# Swapping side chains on a minibinder against a DUF6916 family protein

The starting design was a 92-residue minibinder that laid its second helix across a DUF6916 family protein from Sphingorhabdus sp., with its first strand supporting one side of the interface. No experiment stands behind the structures or binding outcomes here; all are computed predictions.

Target sequence: MSDSEIPFRPMLLEEFTPLLGRVFSADCEPKAAEISLVEAYPLRENAYANRPPFMLIFHSSPEVFLVEGVYVLRCANWGPDRIAIAPIMAPANGMPGQYYQAVFS

Starting binder: GKLIGFVKLSDGSAYFIVLDDDGKFRFYFAEKFYGRIPEDYTFLAEVDNDEEEALRKFQEIVYENVGEEDIVSAIYQLEYVERLLEELKAQR

On binder helix 2, Y76 sat in a largely nonpolar patch formed by target L43, P53, V103 and S105. Binder Y80 and L84 gathered around target M89, together with L3 and F6 from strand 1. The polar contacts included binder E79 and E82 with target R44, binder R83 with target E39, and binder E87 with the backbone of target A92.

Each variant was built on the best design so far, called the reference, and compared with it. Residues below belong to the binder unless marked as the target's.

## Variant 1: F6Y

F6, on strand 1, rested against target M89, and the swap added a hydroxyl to its ring. This variant was predicted to bind more loosely and was dropped. Y6 hydrogen-bonded to the backbone of target P87 but lost the methionine contact. The new bond probably did not repay the lost packing and the cost of taking a hydroxyl out of water.

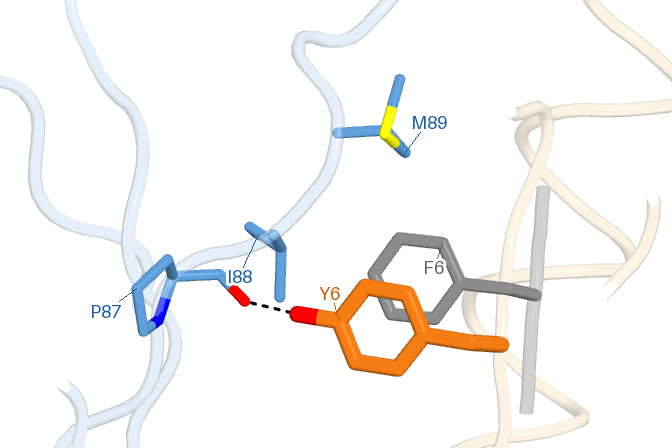
F6Y beside target P87, I88 and M89, with the old side chain gray, the new one orange and target residues blue. Throughout, dashed lines are the polar contacts of just the one model drawn; the text counts only contacts that most of the models share.

## Variant 2: Y76M + E82D + L84A

All three swaps fell on helix 2. Y76 filled its patch and hydrogen-bonded to target N46, E82 paired with target R44, and L84 touched target M89. The computed result was a large regression from the reference, with no reliable bound arrangement. Removing a ring and shortening two side chains may have weakened several supports at once.

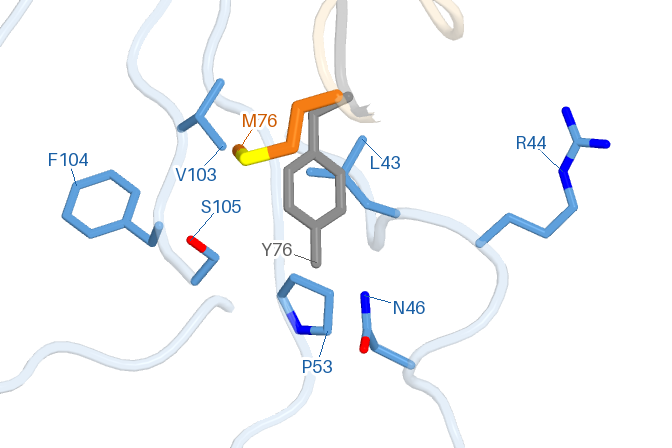
Y76M, overlaid on the reference pose, near target L43, N46, P53, V103 and S105.

## Variant 3: E82Q

E82 formed a salt bridge with target R44; glutamine kept its approximate size without the charge. With this swap, the target was predicted to find the binder a looser partner. Q82 made no lasting contact, E79 lost its hold on target R44, and Y80 stopped packing against target M89. A new salt bridge from K8 to target E68 did not compensate. The charge at 82 may help position the arginine for E79.

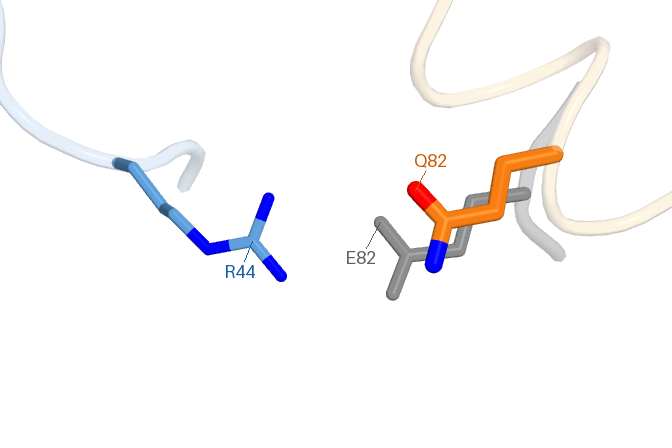
E82Q beside target R44.

## Variant 4: Y80W + R83N

Y80 lay against target I57, I88 and M89 and hydrogen-bonded to that methionine's backbone, while R83 paired with target E39. Carrying both swaps, the binder was expected to attach far less firmly, and it could not be placed with confidence. Tryptophan is bulkier and lacks the hydroxyl, and asparagine is short and neutral, so either could have been responsible.

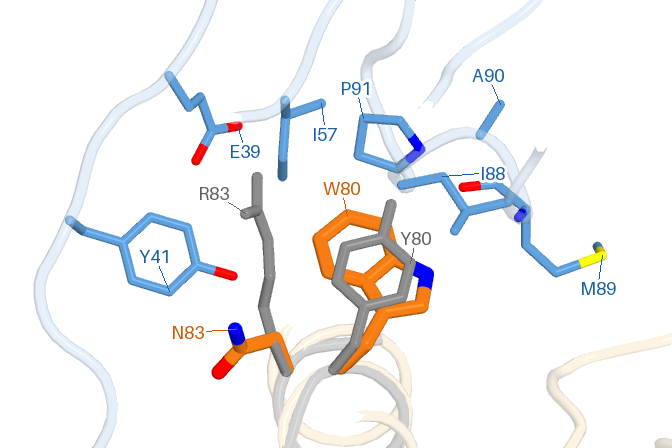
Y80W + R83N, overlaid on the reference pose, near target E39, Y41, I57, I88 and M89.

## Variant 5: G1M

G1, in the loop at the N terminus, had no persistent contact with the target. The variant was predicted to bind more tightly and became the reference, carrying G1M forward. M1 made no steady contact either, so the contacts do not explain the gain.

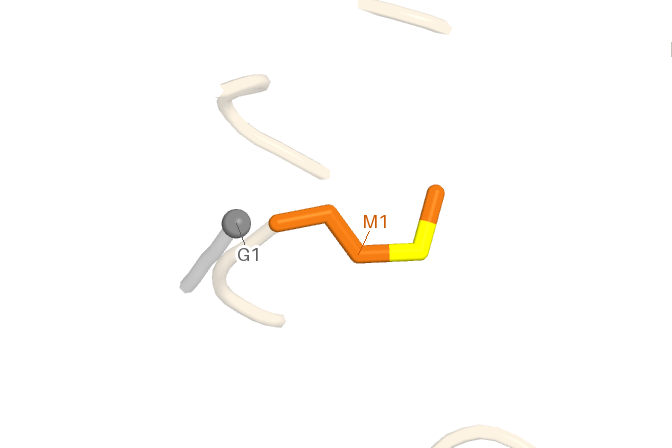
G1M, with no target residue near enough to draw.

## Variant 6: L3W + Y76Q + Y80F

L3 touched target M89, Y76 occupied the patch around target L43, and Y80 lay against target I88 and M89 with its backbone hydrogen bond. In the prediction, this was a severe regression, and no dependable pose emerged. Extra bulk at 3, the missing ring at 76 and the missing hydroxyl at 80 were all plausible causes.

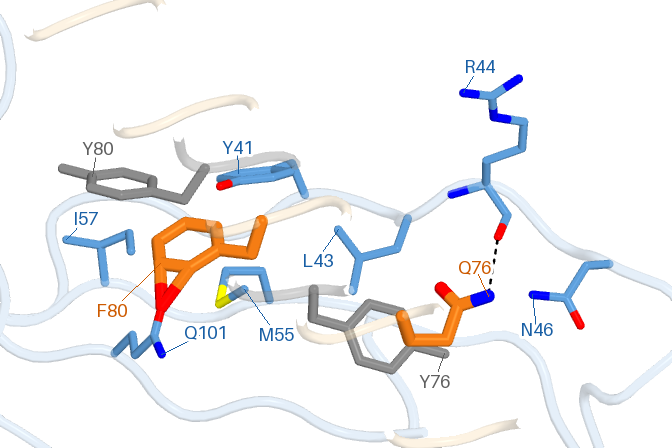
Y80F and Y76Q with target residues including Y41, L43, N46 and I57.

## Variant 7: F6Y + V72T + Y76N

F6 touched target M89, V72 on helix 2 leaned on target Y48, and Y76 held its usual patch. These swaps made the binder a looser predicted partner. Y6 and T72 traded packing for hydrogen bonds to the backbones of target P87 and Y48, respectively. N76 still touched target L43 and V103 and bonded to target S105, but lost target P53 and N46. Elsewhere, K8 met target E68 and Y80 stopped packing against target M89. Polar contacts seemed a poor replacement for nonpolar coverage here.

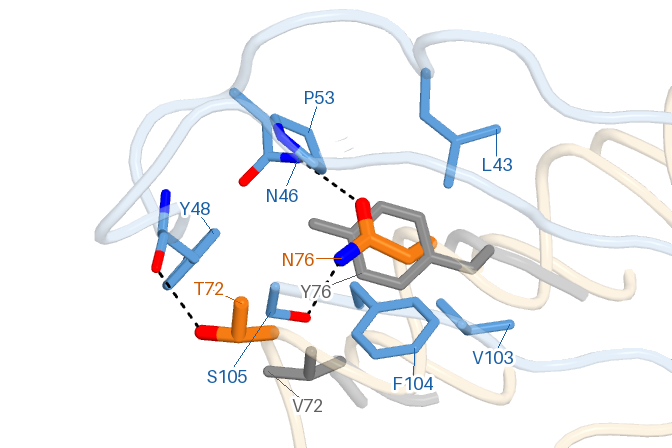
Y76N and V72T near target L43, N46, Y48, P53, V103 and S105.

## Variant 8: I71M + E82Q

I71, on helix 2, rested on target Y48, and E82 paired with target R44. With both replaced, the binder was modelled as attaching much less firmly, without a trustworthy pose. E82Q had already hurt on its own, and a flexible methionine in place of branched isoleucine may have added to the cost.

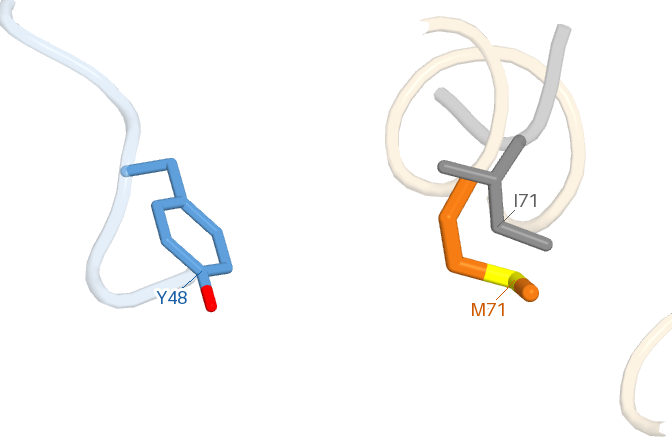
I71M beside target Y48.

## Variant 9: L3M

L3 was one of the strand 1 residues against target M89. The methionine version was predicted to bind more loosely. M3 kept that contact, but E79 lost its packing against target L43 and its bond to the backbone of target R44. This suggested that a conservative swap could disturb the seating elsewhere in the interface.

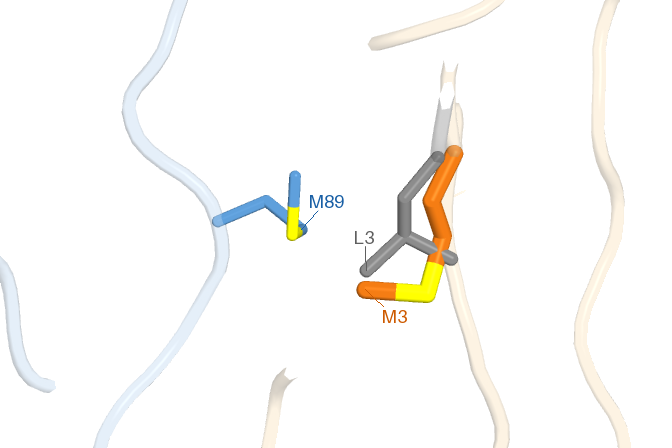
L3M beside target M89.

## Variant 10: L84M

L84 met target M89 from helix 2. The computed outcome was a regression from the reference, although M84 kept that contact and also reached target P91. The contacts alone do not account for this; perhaps ordering a more flexible side chain cost more than the extra reach returned.

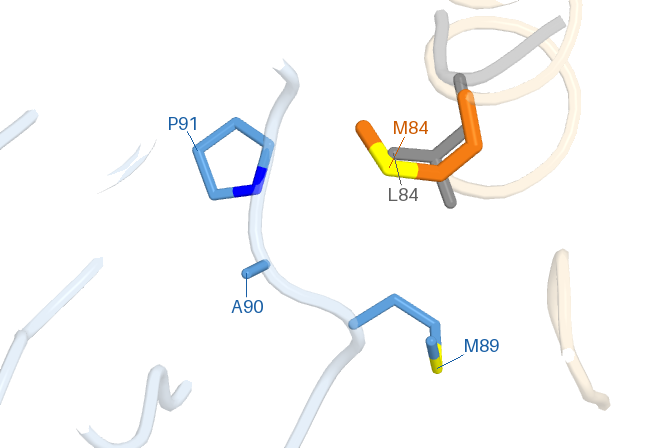
L84M near target M89, A90 and P91.

## Variant 11: F25Y + R36E

Neither F25, on strand 3, nor R36, in a loop, touched the target consistently. With both swaps, the target was predicted to find the binder a tighter partner, and they joined G1M in the reference. The new residues also lacked steady contacts. An effect on the binder's fold or overall charge was possible, but neither swap was tested alone.

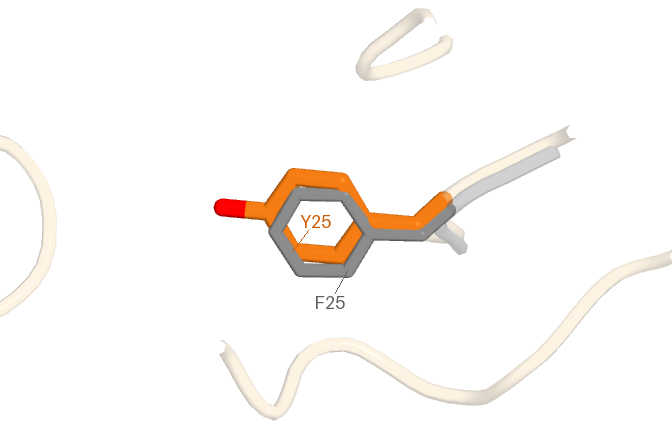
F25Y, with no target residue within drawing range.

## Variant 12: E79I

E79 lay along target L43 and R44 and hydrogen-bonded to the arginine's backbone. Carrying isoleucine there, the binder was expected to attach far less firmly. I79 only grazed target L43, and Y76 lost contact with target P53. A branched, nonpolar side chain apparently could supply neither glutamate's reach nor its hydrogen bond.

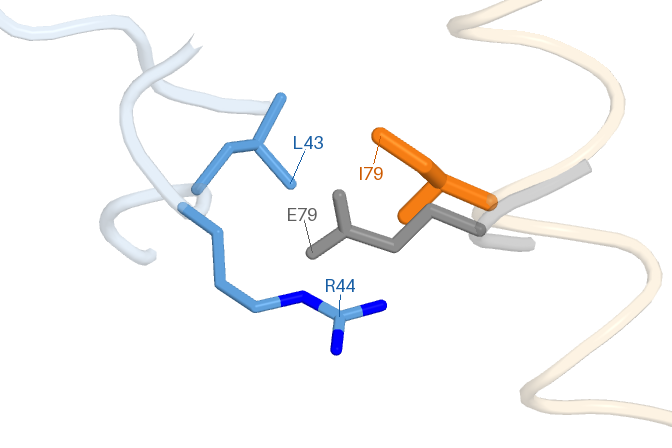
E79I beside target L43 and R44.

## Variant 13: V72E + L84R + E87D

V72 touched target Y48, L84 touched target M89, and E87 both packed against target A92 and bonded to its backbone. This variant was predicted to bind much more loosely, in a shifted pose.

E72 paired with target R44 and touched target N46. R84 stayed on target M89, while D87 kept its packing but lost the hydrogen bond. L3 and F6 both left target M89, and E79 lost its backbone bond. New contacts from F6, Y76 and Q77 to target E68, R44 and Q101, respectively, did not make up the difference. Charges at two nonpolar positions may have pulled the binder out of register.

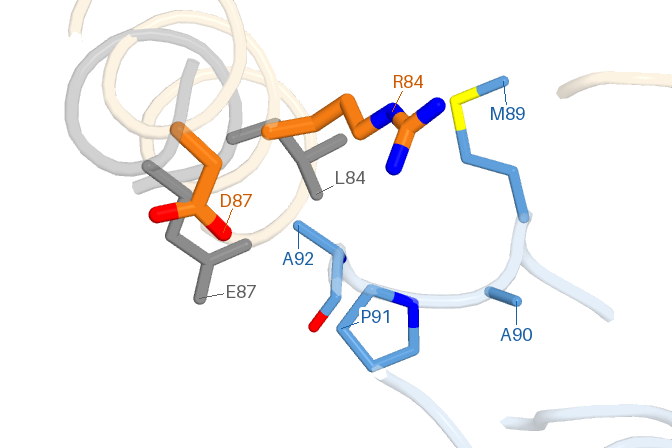
L84R and E87D near target M89, A90, P91 and A92.

## Variant 14: I75L + E79L

On helix 2, I75 rested against target Y48, and E79 held target L43 and R44. The prediction was a steep regression with no credible placement on the target. As with E79I, a nonpolar residue at 79 could not make the backbone bond, a likely cause, though I75L may have contributed.

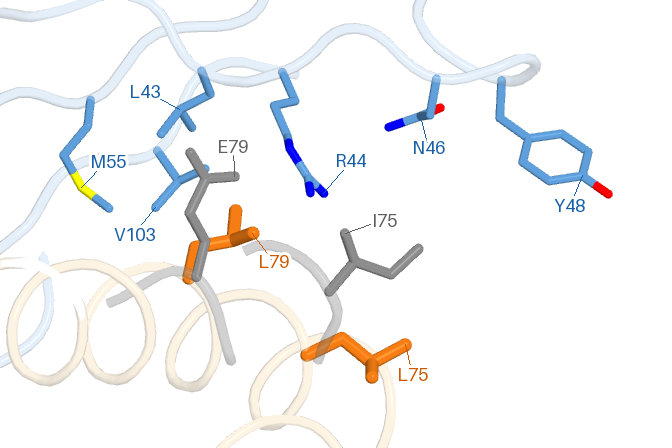
E79L and I75L with target residues including L43, R44, N46 and Y48.

## Variant 15: E79K + E87Y

E79 and E87 hydrogen-bonded to the backbones of target R44 and A92, respectively. Replacing both made the binder a far looser predicted partner, and it took a different pose. K79 found no stable contact, while Y87 lay against target P62 and E63. Losing both backbone tethers probably removed much of what set the helix's position.

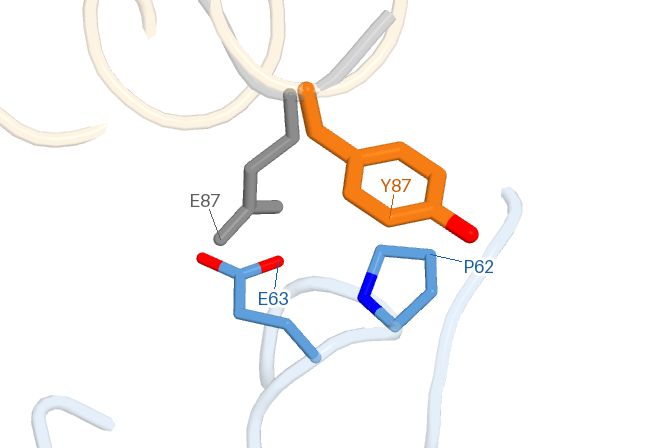
E87Y near target P62 and E63, with the old binder overlaid on the variant's pose.

## Variant 16: L84W

This swap put a large double ring where L84 touched target M89. The binder was computed to attach much less firmly, and no convincing complex formed. Taken with L84M, this suggested that the site suited leucine's compact shape and that hydrophobicity alone was not enough.

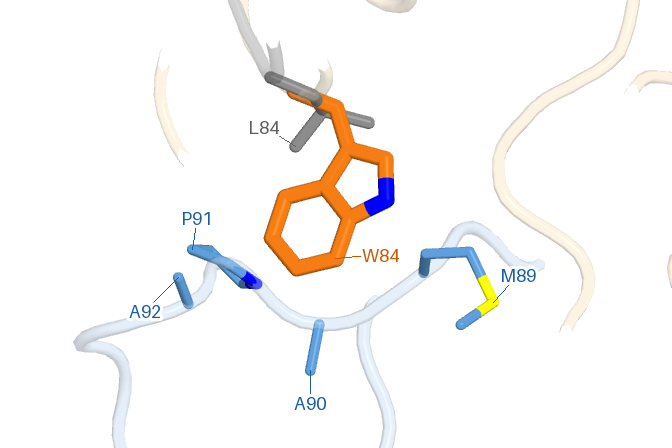
L84W near target M89, A90, P91 and A92.

## Variant 17: F6L

F6 presented its ring to target M89, and leucine offered a smaller aliphatic alternative. The variant was predicted to bind far more loosely, with its position unresolved. Aromatic rings often pack favorably against methionine sulfur, and leucine may have lacked both that interaction and the necessary reach.

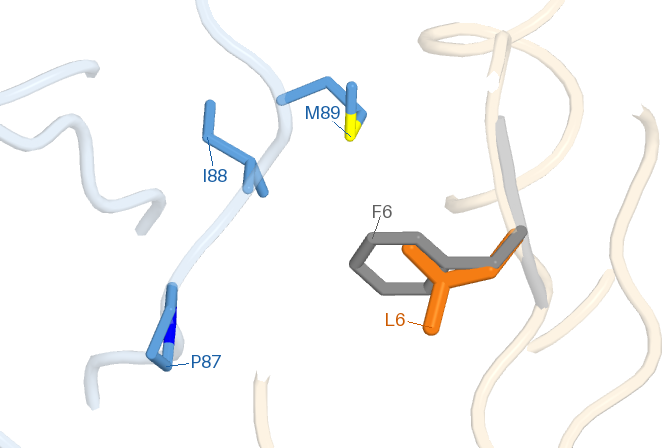
F6L, overlaid on the reference pose, beside target P87, I88 and M89.

## Variant 18: F6Y + Q59E + I71L

F6 touched target M89. Q59, on helix 1, had no steady target contact, and in this reference neither did I71. The combination was a predicted improvement and became the reference.

L71 packed against target Y48, and Y6 stayed on target M89, unlike in variants 1 and 7. Y76 gained a hydrogen bond to target S105, while Y80 lost its packing against target M89. The leucine may have seated the helix better, but none of the three can take sole credit. F6Y had been unfavorable alone, so its effect may depend on the surrounding sequence.

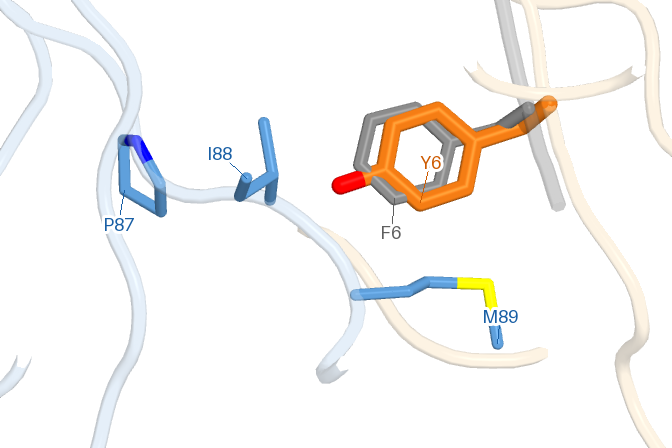
F6Y beside target P87, I88 and M89.

## The final design

The best design was variant 18, carrying G1M + F6Y + F25Y + R36E + Q59E + I71L. It was predicted to bind far better than the start, with a confidently modelled interface.

Final binder: MKLIGYVKLSDGSAYFIVLDDDGKYRFYFAEKFYGEIPEDYTFLAEVDNDEEEALRKFEEIVYENVGEEDLVSAIYQLEYVERLLEELKAQR

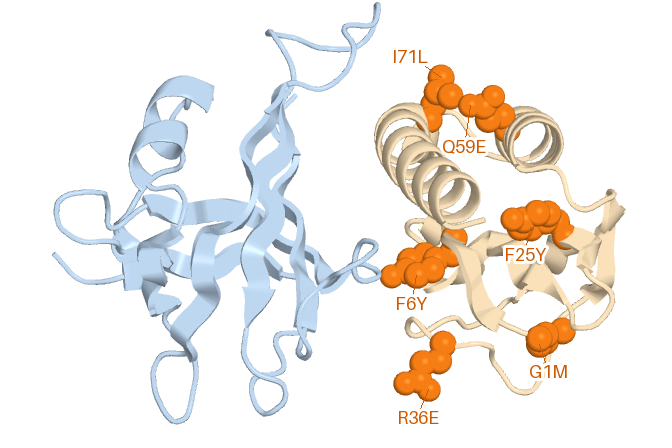
The final complex, with the target pale blue, the binder pale orange and side chains that differ from the start as orange spheres.

## What this target wants from a binder

The predictions favored a helix with two central tyrosines. Y76 covered target L43, P53 and V103 while bonding to target N46 and S105, and Y80 lay against target I88 while bonding to the backbone of target M89. Every variant replacing either fared worse, though always alongside other swaps.

On either side, they favored closely fitted nonpolar groups: L3, L84 and an aromatic ring at 6 around target M89, and aliphatic L71, V72 and I75 against target Y48. The favored polar arrangement had glutamates at 79 and 82 for the backbone and charge of target R44. R83 paired with target E39 and E87 bonded to the backbone of target A92, although neither was tested alone.

The predictions argued against a nonpolar residue at 79, neutralizing 82, removing the ring at 6, methionine at 3, or larger side chains at 84. New contacts often failed to offset disturbed ones. The favored variants all left positions 76 through 87 intact, and each included swaps at positions with no steady target contact beforehand.